The target was arsenate reductase from Gammaproteobacteria: MTLYGIANCDTIKKTRQWLNDQQVPYAFHDYKKQGIDAKLATQMLQALPLDELINKRGTTWRKLPAQVQTEFSADTALALMLAQPSVIRRPVLSDGQHWIVGHDEARLSAFIARKS

The starting antibody Fv, numbered sequentially along each chain, was: VH: QVQLVQSGAEVKKPGASVKVSCKASGYLSVLSYIHWVRQAPGQGLEWMGTIFPYFGIVNYAQKFQGRVSMTRDTSTSTVYMELSSLRYEDTAVYYCARYDFKLSKSRMYLSYNQLDYWGQGTLVTVSS VL: QSVLTQPASVSGSPGQSITISCTGTSSDDGSLSYVSWYQQHPGKAPKLMIYENSRRPSGVSSRFSGSKSGNTASLTISGLQAEDEADYYCFSMPNWDSRVFGGGTKLTVL

The two are predicted to dock like this:
């Protein structure tokens, strides 16, 4: 089980606490220190809807040129994730095969229950 | 055949600003990164920052935060580096360097830390 | 703030092998991420010799090789030639938004 995000993010802290309370062991991948390579970004894009994976409500998205926003696609999403990993919606959780994005306790509970 | 052509040498007084241009021979794509690197006389290479021209995203070295601005004009495939509040120690050759990520049908190989193509350098001299 | 330490100089005779080290700081995990190496002859722009720790770009001699072990990256030049006399820099990505060059190593071919 790997949790992906930024350590100083309030949502990530909330998810880490929730996983600890559920006694779910996990490794943490910190985008700020480790970045994200093309292989990892491609796996996320293949497994998760583009609109759920990319945070279009944040300041990173709002600062993009209007033409970039209009032309946005899976290919430009890959390049954007590599350029600015903070645009990736947090948290992302994976067991190596299945992927989930966002802190929703009902969805997270269903996700970890499917492994047991 | 990727080439980067930089603007000519400049002489500036302390406290002034300098703006160096770097024009790419091809267009700057979503996969293009431009780094700015300087080298003071007899010294090593120093990374100043990176611009992602398609997105307009910049990352500056901490040392230059507040004094450096990196911009682009995608219509002319040109990026710019402006350094303000110049000091004598800012005398250096300023390089732009480019990396484009490669996409393959079988695997995409990307790197954050690769400088394939370099401009010829621009000497900026700060003197009174 | 990450620092990459290289020896100030190394020397070797034609035909020998030499190794240039690049050591990250002990307080900077990941300081040697995506290591690349650059050769610079006097008055010229740097040239990429090694990327992603050990990969060689097309057109670079197989005499150049790179490796990484723990907190040290290495550039090895085998079959040393006079034209290898240059300055060599390592370059790394300590964080996704930061880059750092090593201090540089002057290679002299005797």
């Amino acid at each position: 089980m790997t949790l992906y995000g930024i350590a100083n993010c309030d949502t990530i802290k909330k998810t880490r606490q929730w996983l600890n309370d559920q006694q779910v062991p996990y490794a943490f991948h910190d985008y700020k220190k480790q970045g994200i390579d093309a292989k990892l970004a491609t796996q996320m894009l293949q497994a998760l809807p583009l609109d759920e994976l990319i945070n279009k409500r944040g300041t990173t998205w709002r600062k993009l040129p209007a033409q970039v926003q209009t032309e946005f696609s899976a290919d430009t999403a890959l390049a954007l994730m590599l350029a600015q990993p903070s645009v990736i919606r947090r948290p992302v959780l994976s067991d190596g095969q299945h992927w989930i994005v966002g802190h929703d306790e009902a969805r997270l509970s269903a996700f970890i229950a499917r492994k047991s | 055949q990727v080439q980067l052509v930089q603007s000519g040498a400049e002489v500036k007084k302390p406290g002034a600003s300098v703006k160096v241009s770097c024009k790419a021979s091809g267009y700057l794509s979503v996969l293009s990164y431009i780094h700015w690197v300087r080298q003071a006389p007899g010294q090593g290479l120093e990374w100043m920052g990176t611009i992602f021209p398609y997105f307009g995203i910049v990352n500056y070295a901490q040392k230059f935060q507040g004094r450096v601005s990196m911009t682009r004009d995608t219509s002319t495939s040109t990026v710019y580096m402006e350094l303000s509040s110049l000091r004598y120690e800012d005398t250096a050759v300023y390089y732009c360097a480019r990396y484009d990520f490669k996409l393959s049908k079988s695997r995409m190989y990307l790197s954050y830390n690769q400088l394939d193509y370099w401009g010829q350098g621009t000497l900026v001299t700060v003197s009174s | 703030q990450s620092v990459l330490t290289q020896p100030a100089s190394v020397s070797g005779s034609p035909g020998q092998s030499i190794t240039i080290s690049c050591t990250g700081t002990s307080s900077d995990d990941g300081s040697l991420s995506y290591v690349s190496w650059y050769q610079q002859h006097p008055g010229k722009a740097p040239k990429l010799m090694i990327y992603e720790n050990s990969r060689r770009p097309s057109g670079v001699s197989s005499r150049f090789s790179g490796s990484k072990s723990g907190n040290t990256a290495s550039l090895t030049i085998s079959g040393l030639q006079a034209e290898d006399e240059a300055d060599y820099y390592c370059f790394s990505m300590p964080n996704w938004d930061s880059r750092v060059f090593g201090g540089g190593t002057k290679l002299t071919v005797l």

All structures and effects on binding described here came from computation, not experiment.

The first mutant combined heavy-chain Y54L/I57W/Y112W with light-chain Y34L. Heavy-chain Y54 had packed on target V68 and T76 and hydrogen-bonded to E71, while Y112 lay against target L82 and bonded to its backbone. Heavy-chain I57 had only grazed target L80, A83 and Q84, and light-chain Y34 had grazed D37. The result was a large predicted loss. No reliable binding pose emerged, so no single mutation could be blamed, and the starting antibody remained the working design.

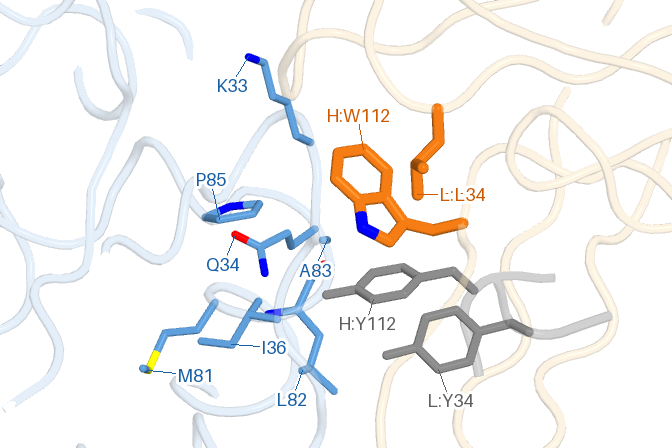
Heavy-chain Y112W and light-chain Y34L near target I36, L82 and P85, with old side chains gray, new ones orange and target residues blue. These views use one predicted model apiece and draw its polar contacts as dashes; the text goes by what most predictions agree on, which may be fewer bonds.

Heavy-chain F52L/F55L/L110A was paired with light-chain Y34G. In the heavy chain, F52 had rested on target A83, F55 on L64, V68, A79 and L80, and L110 on A38 and L82. Light-chain Y34 had skimmed target D37. This too gave a large predicted loss, and the antibody could not be placed with confidence. All four side chains became smaller, which probably removed too much nonpolar contact.

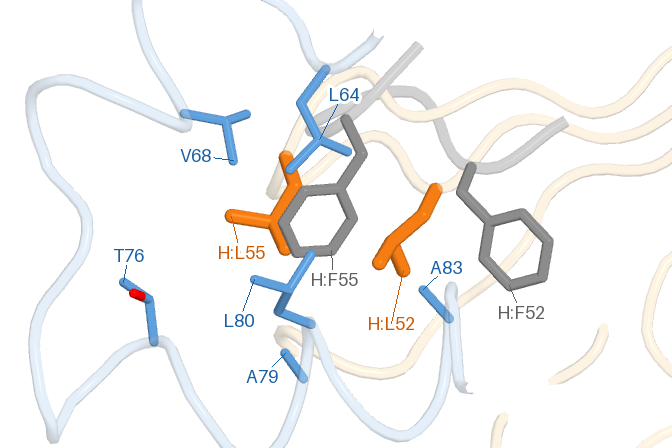
Heavy-chain F55L and F52L with target L64, V68, A79, L80 and A83.

Heavy-chain F52W/Y54R/L110V/Y112F changed the residues that met target A83, V68/E71/T76, A38/L82 and L82, respectively. A large predicted loss followed, again without a trustworthy pose. Phenylalanine lacks the tyrosine hydroxyl and arginine brings a charge to a partly nonpolar surface, but their effects could not be separated from the others.

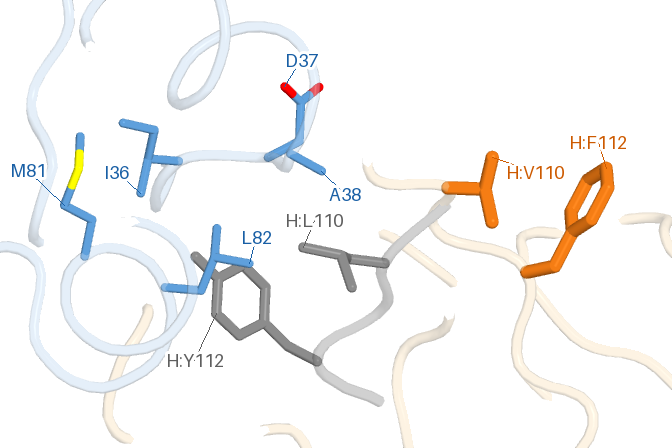
Heavy-chain Y112F and L110V, laid onto the working design's pose, near target I36, A38 and L82.

Heavy-chain Y54E/F55Y/Y112P came with light-chain N95E. The heavy-chain residues had covered the target patch around V68 and L80 and the backbone of L82, while light-chain N95 had brushed target K32 and K33. The predicted loss was large, and the binding mode was unresolved. A glutamate near target E71, a hydroxyl in a hydrophobic patch and a proline in CDR-H3 were all plausible causes.

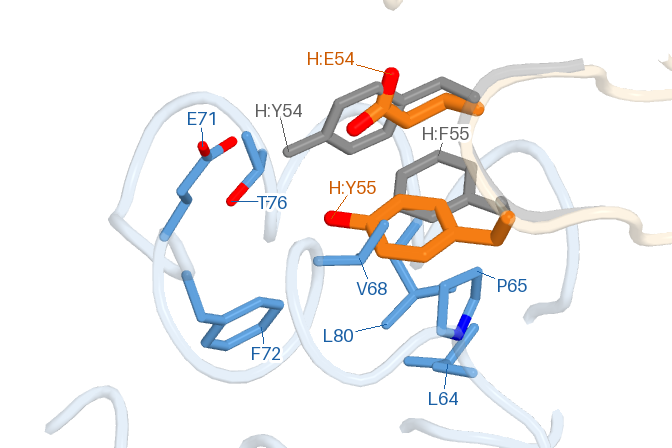
Heavy-chain F55Y and Y54E, laid onto the working design's pose, near target L64, V68, E71 and L80.

Heavy-chain F55L was then tested alone, replacing the ring that sat among target L64, V68, A79 and L80. This one mutation produced a large predicted loss and left no dependable pose. Leucine is also hydrophobic, so the patch apparently needed the size or flat shape of phenylalanine. F55L could therefore have been enough to explain the earlier loss in the mutant that contained it.

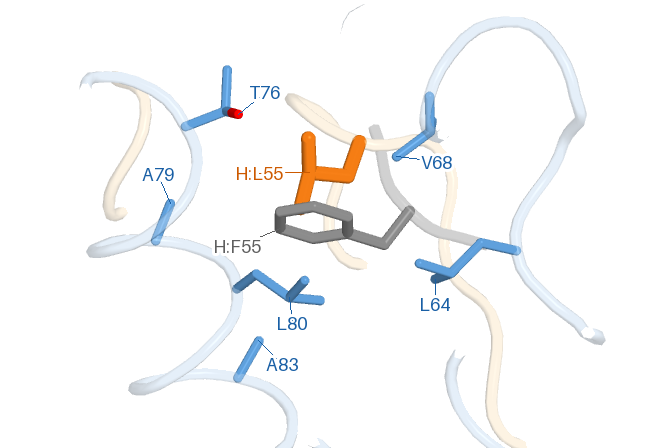
Heavy-chain F55L with target L64, V68, T76, A79, L80 and A83.

Heavy-chain F52S replaced the ring lying on target A83. It gave a clear predicted loss. Serine made no consistent contact, and heavy-chain Y54 lost its hydrogen bond to target E71. Heavy-chain Y33 now packed on target A83 and bonded to its backbone, and heavy-chain L31 reached target A79, but these contacts seemed a poor substitute for a broad ring over the small alanine.

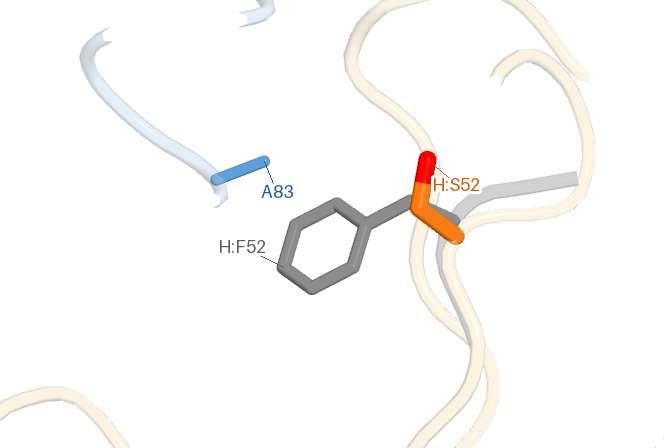
Heavy-chain F52S beside target A83.

Heavy-chain Y54G/N59G removed two side chains, the tyrosine that met target V68, E71 and T76 and an asparagine at the fringe of target A83. The outcome was a large predicted loss, with no credible complex. Losing the tyrosine was the likelier cause, although two glycines might also have loosened CDR-H2.

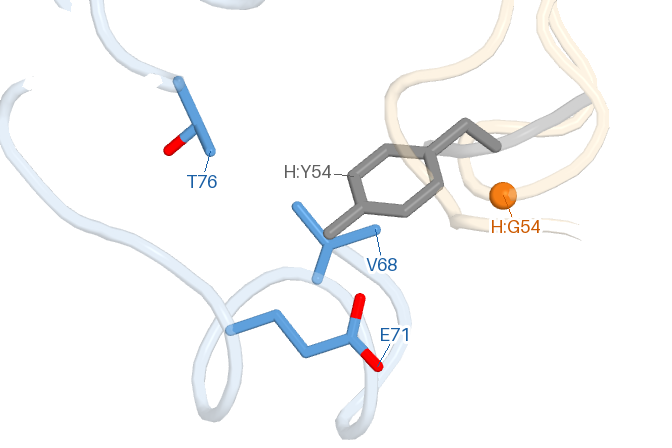
Heavy-chain Y54G with target V68, E71 and T76.

In heavy-chain R107L/M108I, the arginine had held no lasting contact and the methionine had packed on target L78. Predicted binding was essentially unchanged. L107 only grazed target T42, and I108 only grazed A38. Light-chain W96 gained packing on target Y31, while the bond from heavy-chain Y54 to target E71 disappeared. These shifts may have cancelled out, and the mutations were not kept.

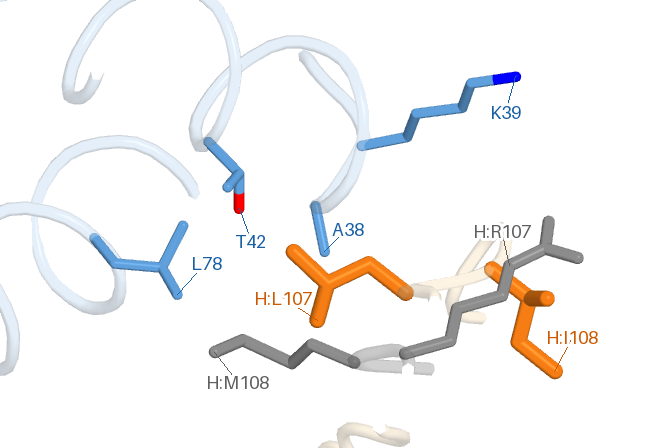
Heavy-chain R107L and M108I near target A38, K39, T42 and L78.

Heavy-chain L110F altered the residue lying against target A38 and L82. It brought a clear predicted gain and became the working design. F110 packed on target L82 but no longer on A38. Elsewhere, heavy-chain V30 and L31 settled on target A79, and light-chain N95 on target K32. The larger ring may have seated the antibody better, with the benefit spread across several loops.

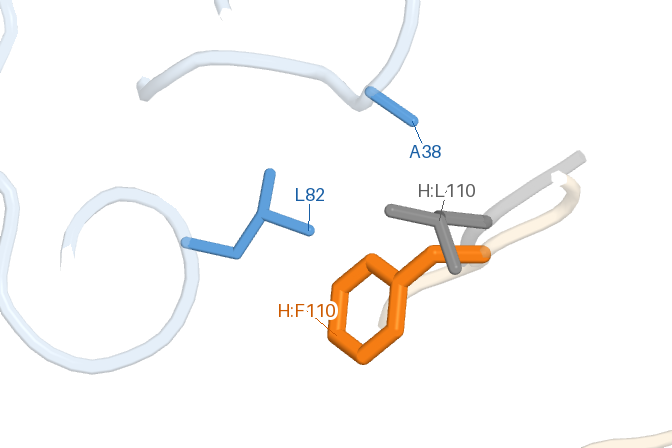
Heavy-chain L110F with target A38 and L82.

Heavy-chain V30P/F52Y changed residues that packed on target A79 and A83, respectively. A clear predicted gain resulted, and both mutations joined the working design. Y52 kept a ring on target A83, while P30 made only light contact with T76 and A79. The contacts did not explain the gain. Proline may have stiffened CDR-H1, but neither mutation was tested alone.

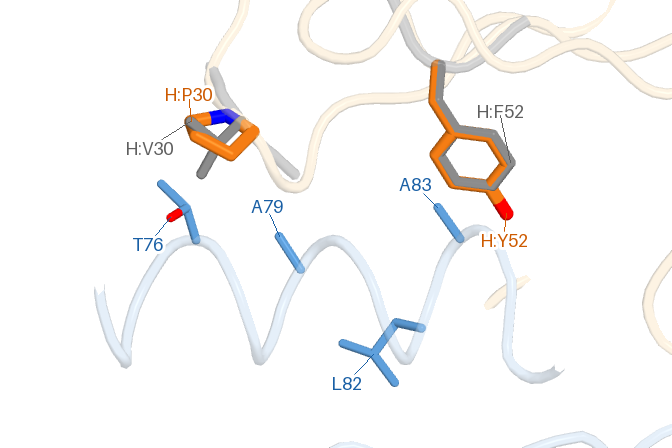
Heavy-chain V30P and F52Y near target T76, A79, L82 and A83.

Heavy-chain Y112R replaced a tyrosine that by now hydrogen-bonded to the backbones of both target I36 and L82, as well as packing on L82. The mutant showed a clear predicted loss and was dropped. Arginine kept the bond to I36 but lost both interactions with L82, suggesting that the site needed a ring for packing as well as a polar tip.

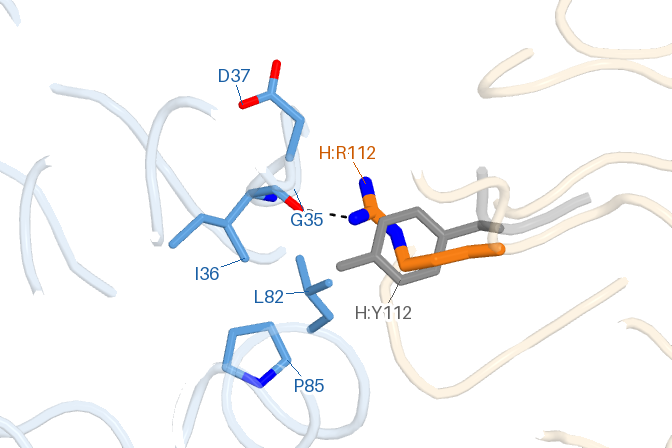
Heavy-chain Y112R with target G35, I36, D37, L82 and P85.

Heavy-chain F101M changed a CDR-H3 residue with no persistent target contact. Predicted binding stayed about level. Methionine did not engage the target either, consistent with a position outside the interface, and F101 was retained.

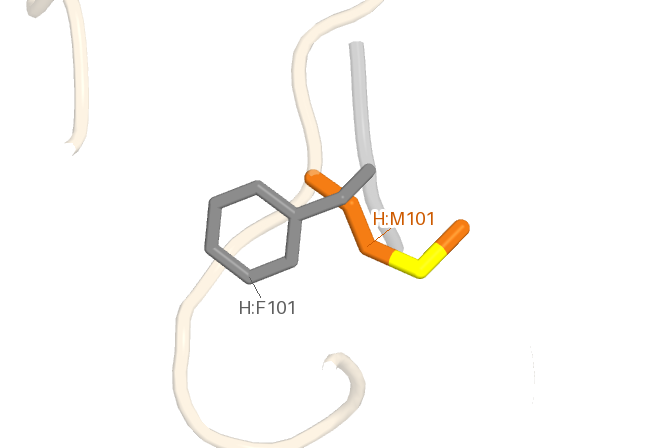
Heavy-chain F101M, with no target residue close enough to be drawn.

Heavy-chain P30S/Y54V was combined with light-chain P94Y/W96Q. Heavy-chain P30 had skimmed target T76 and A79, and Y54 had packed on V68 and T76. Light-chain P94 had brushed target K33, while W96 packed on K32, Q84 and P85 and formed a backbone-to-backbone hydrogen bond with K32. This set caused a large predicted loss, and no convincing pose was found. Removing an aromatic contact from each chain was a likely, though unproven, reason.

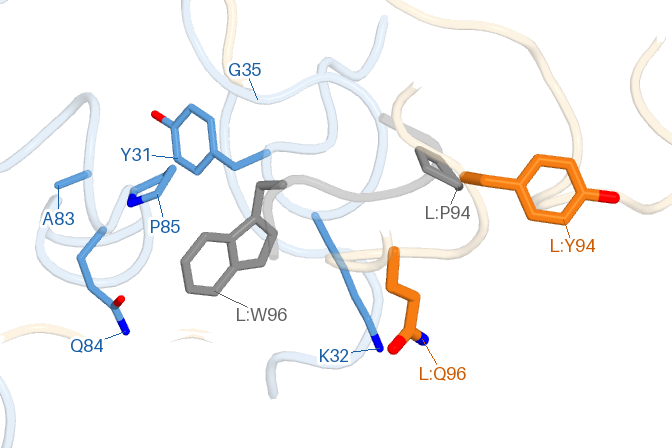
Light-chain W96Q and P94Y, laid onto the working design's pose, near target Y31, K32, Q84 and P85.

Light-chain P94I/N95D changed the proline at the edge of target K33 and the asparagine packed on K32. There was no appreciable predicted gain or loss, and the working design stood. I94 lightly touched both lysines and D95 still packed on K32, while heavy-chain M108 lost its packing on target L78. The new negative charge formed no salt bridge, which may be why it brought no evident benefit.

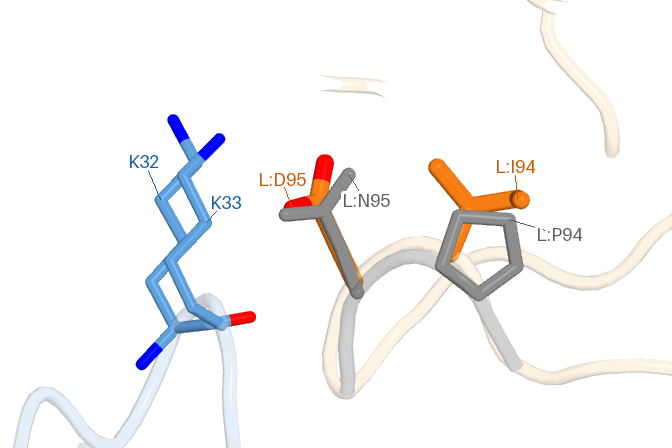
Light-chain N95D and P94I beside target K32 and K33.

Heavy-chain L31Y was joined by light-chain S33L/P94L/W96Y. Heavy-chain L31 had packed on target A79. Light-chain S33 and P94 had grazed target K33, and W96 had lain on K32, Q84 and P85, with its backbone bond to K32. The mutant gave a clear predicted gain and became the working design.

Heavy-chain Y31 now packed along target L78, A79 and L82 and hydrogen-bonded to the backbone of D75. Light-chain L33 packed on target K33 and Q34, while L94 only brushed K32. Light-chain Y96 lay against target I6, Y31, K32 and P85, without the earlier backbone bond or Q84 packing. Heavy-chain R107 gained a salt bridge to target D75 and packing on L78, and heavy-chain M108 traded target L78 for K39. Broader coverage by both chains probably explained the gain, though no mutation could be credited individually.

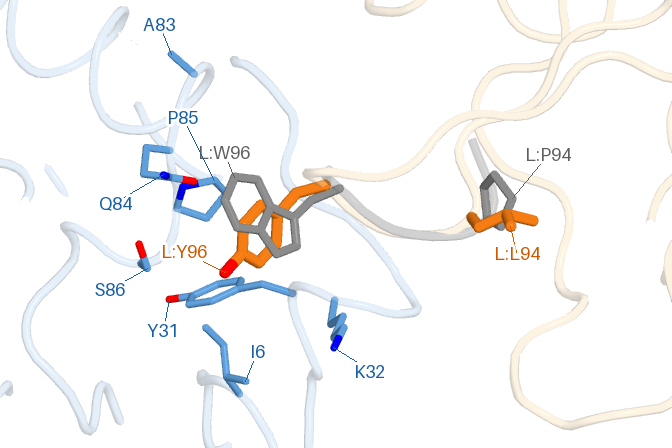
Light-chain W96Y and P94L near target I6, Y31, K32, Q84 and P85.

The best design carried heavy-chain V30P/L31Y/F52Y/L110F and light-chain S33L/P94L/W96Y. It had a confidently modelled interface and a large predicted gain over the start: VH: QVQLVQSGAEVKKPGASVKVSCKASGYLSPYSYIHWVRQAPGQGLEWMGTIYPYFGIVNYAQKFQGRVSMTRDTSTSTVYMELSSLRYEDTAVYYCARYDFKLSKSRMYFSYNQLDYWGQGTLVTVSS VL: QSVLTQPASVSGSPGQSITISCTGTSSDDGSLLYVSWYQQHPGKAPKLMIYENSRRPSGVSSRFSGSKSGNTASLTISGLQAEDEADYYCFSMLNYDSRVFGGGTKLTVL

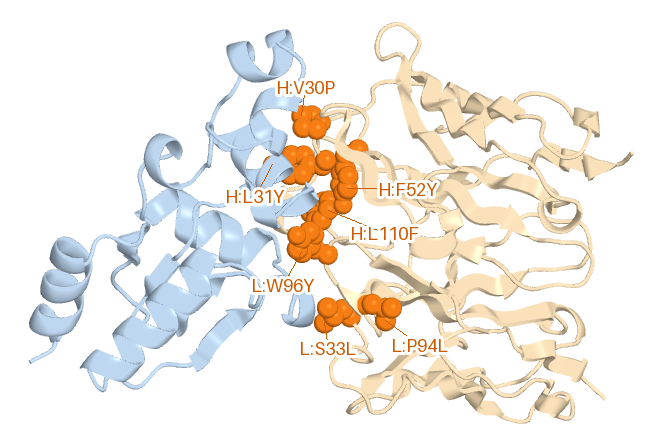
The final complex, with the target pale blue, the antibody pale orange and side chains that differ from the start as orange spheres.

Overall, the predictions favored aromatic side chains against the target's largely nonpolar helical surface. Single mutations gave the firmest support, all in the heavy chain: F55 among target L64, V68, A79 and L80, a ring at position 52 over A83, F110 on L82, and Y112 combining L82 packing with backbone hydrogen bonds. Heavy-chain Y54, on target V68 and T76, also looked worth keeping, although it was only ever changed alongside other residues.

With less certainty, the predictions favored heavy-chain Y31 along target L78 to L82, heavy-chain R107 opposite target D75, a nonpolar light-chain residue 33 against target K33 and Q34, and an aromatic light-chain residue 96 by target K32 and P85. Heavy-chain position 101 and light-chain positions 94 and 95 tolerated some change. The changes to avoid were leucine at heavy-chain 55, serine at 52, arginine at 112, and replacing several of the established aromatic contacts at once.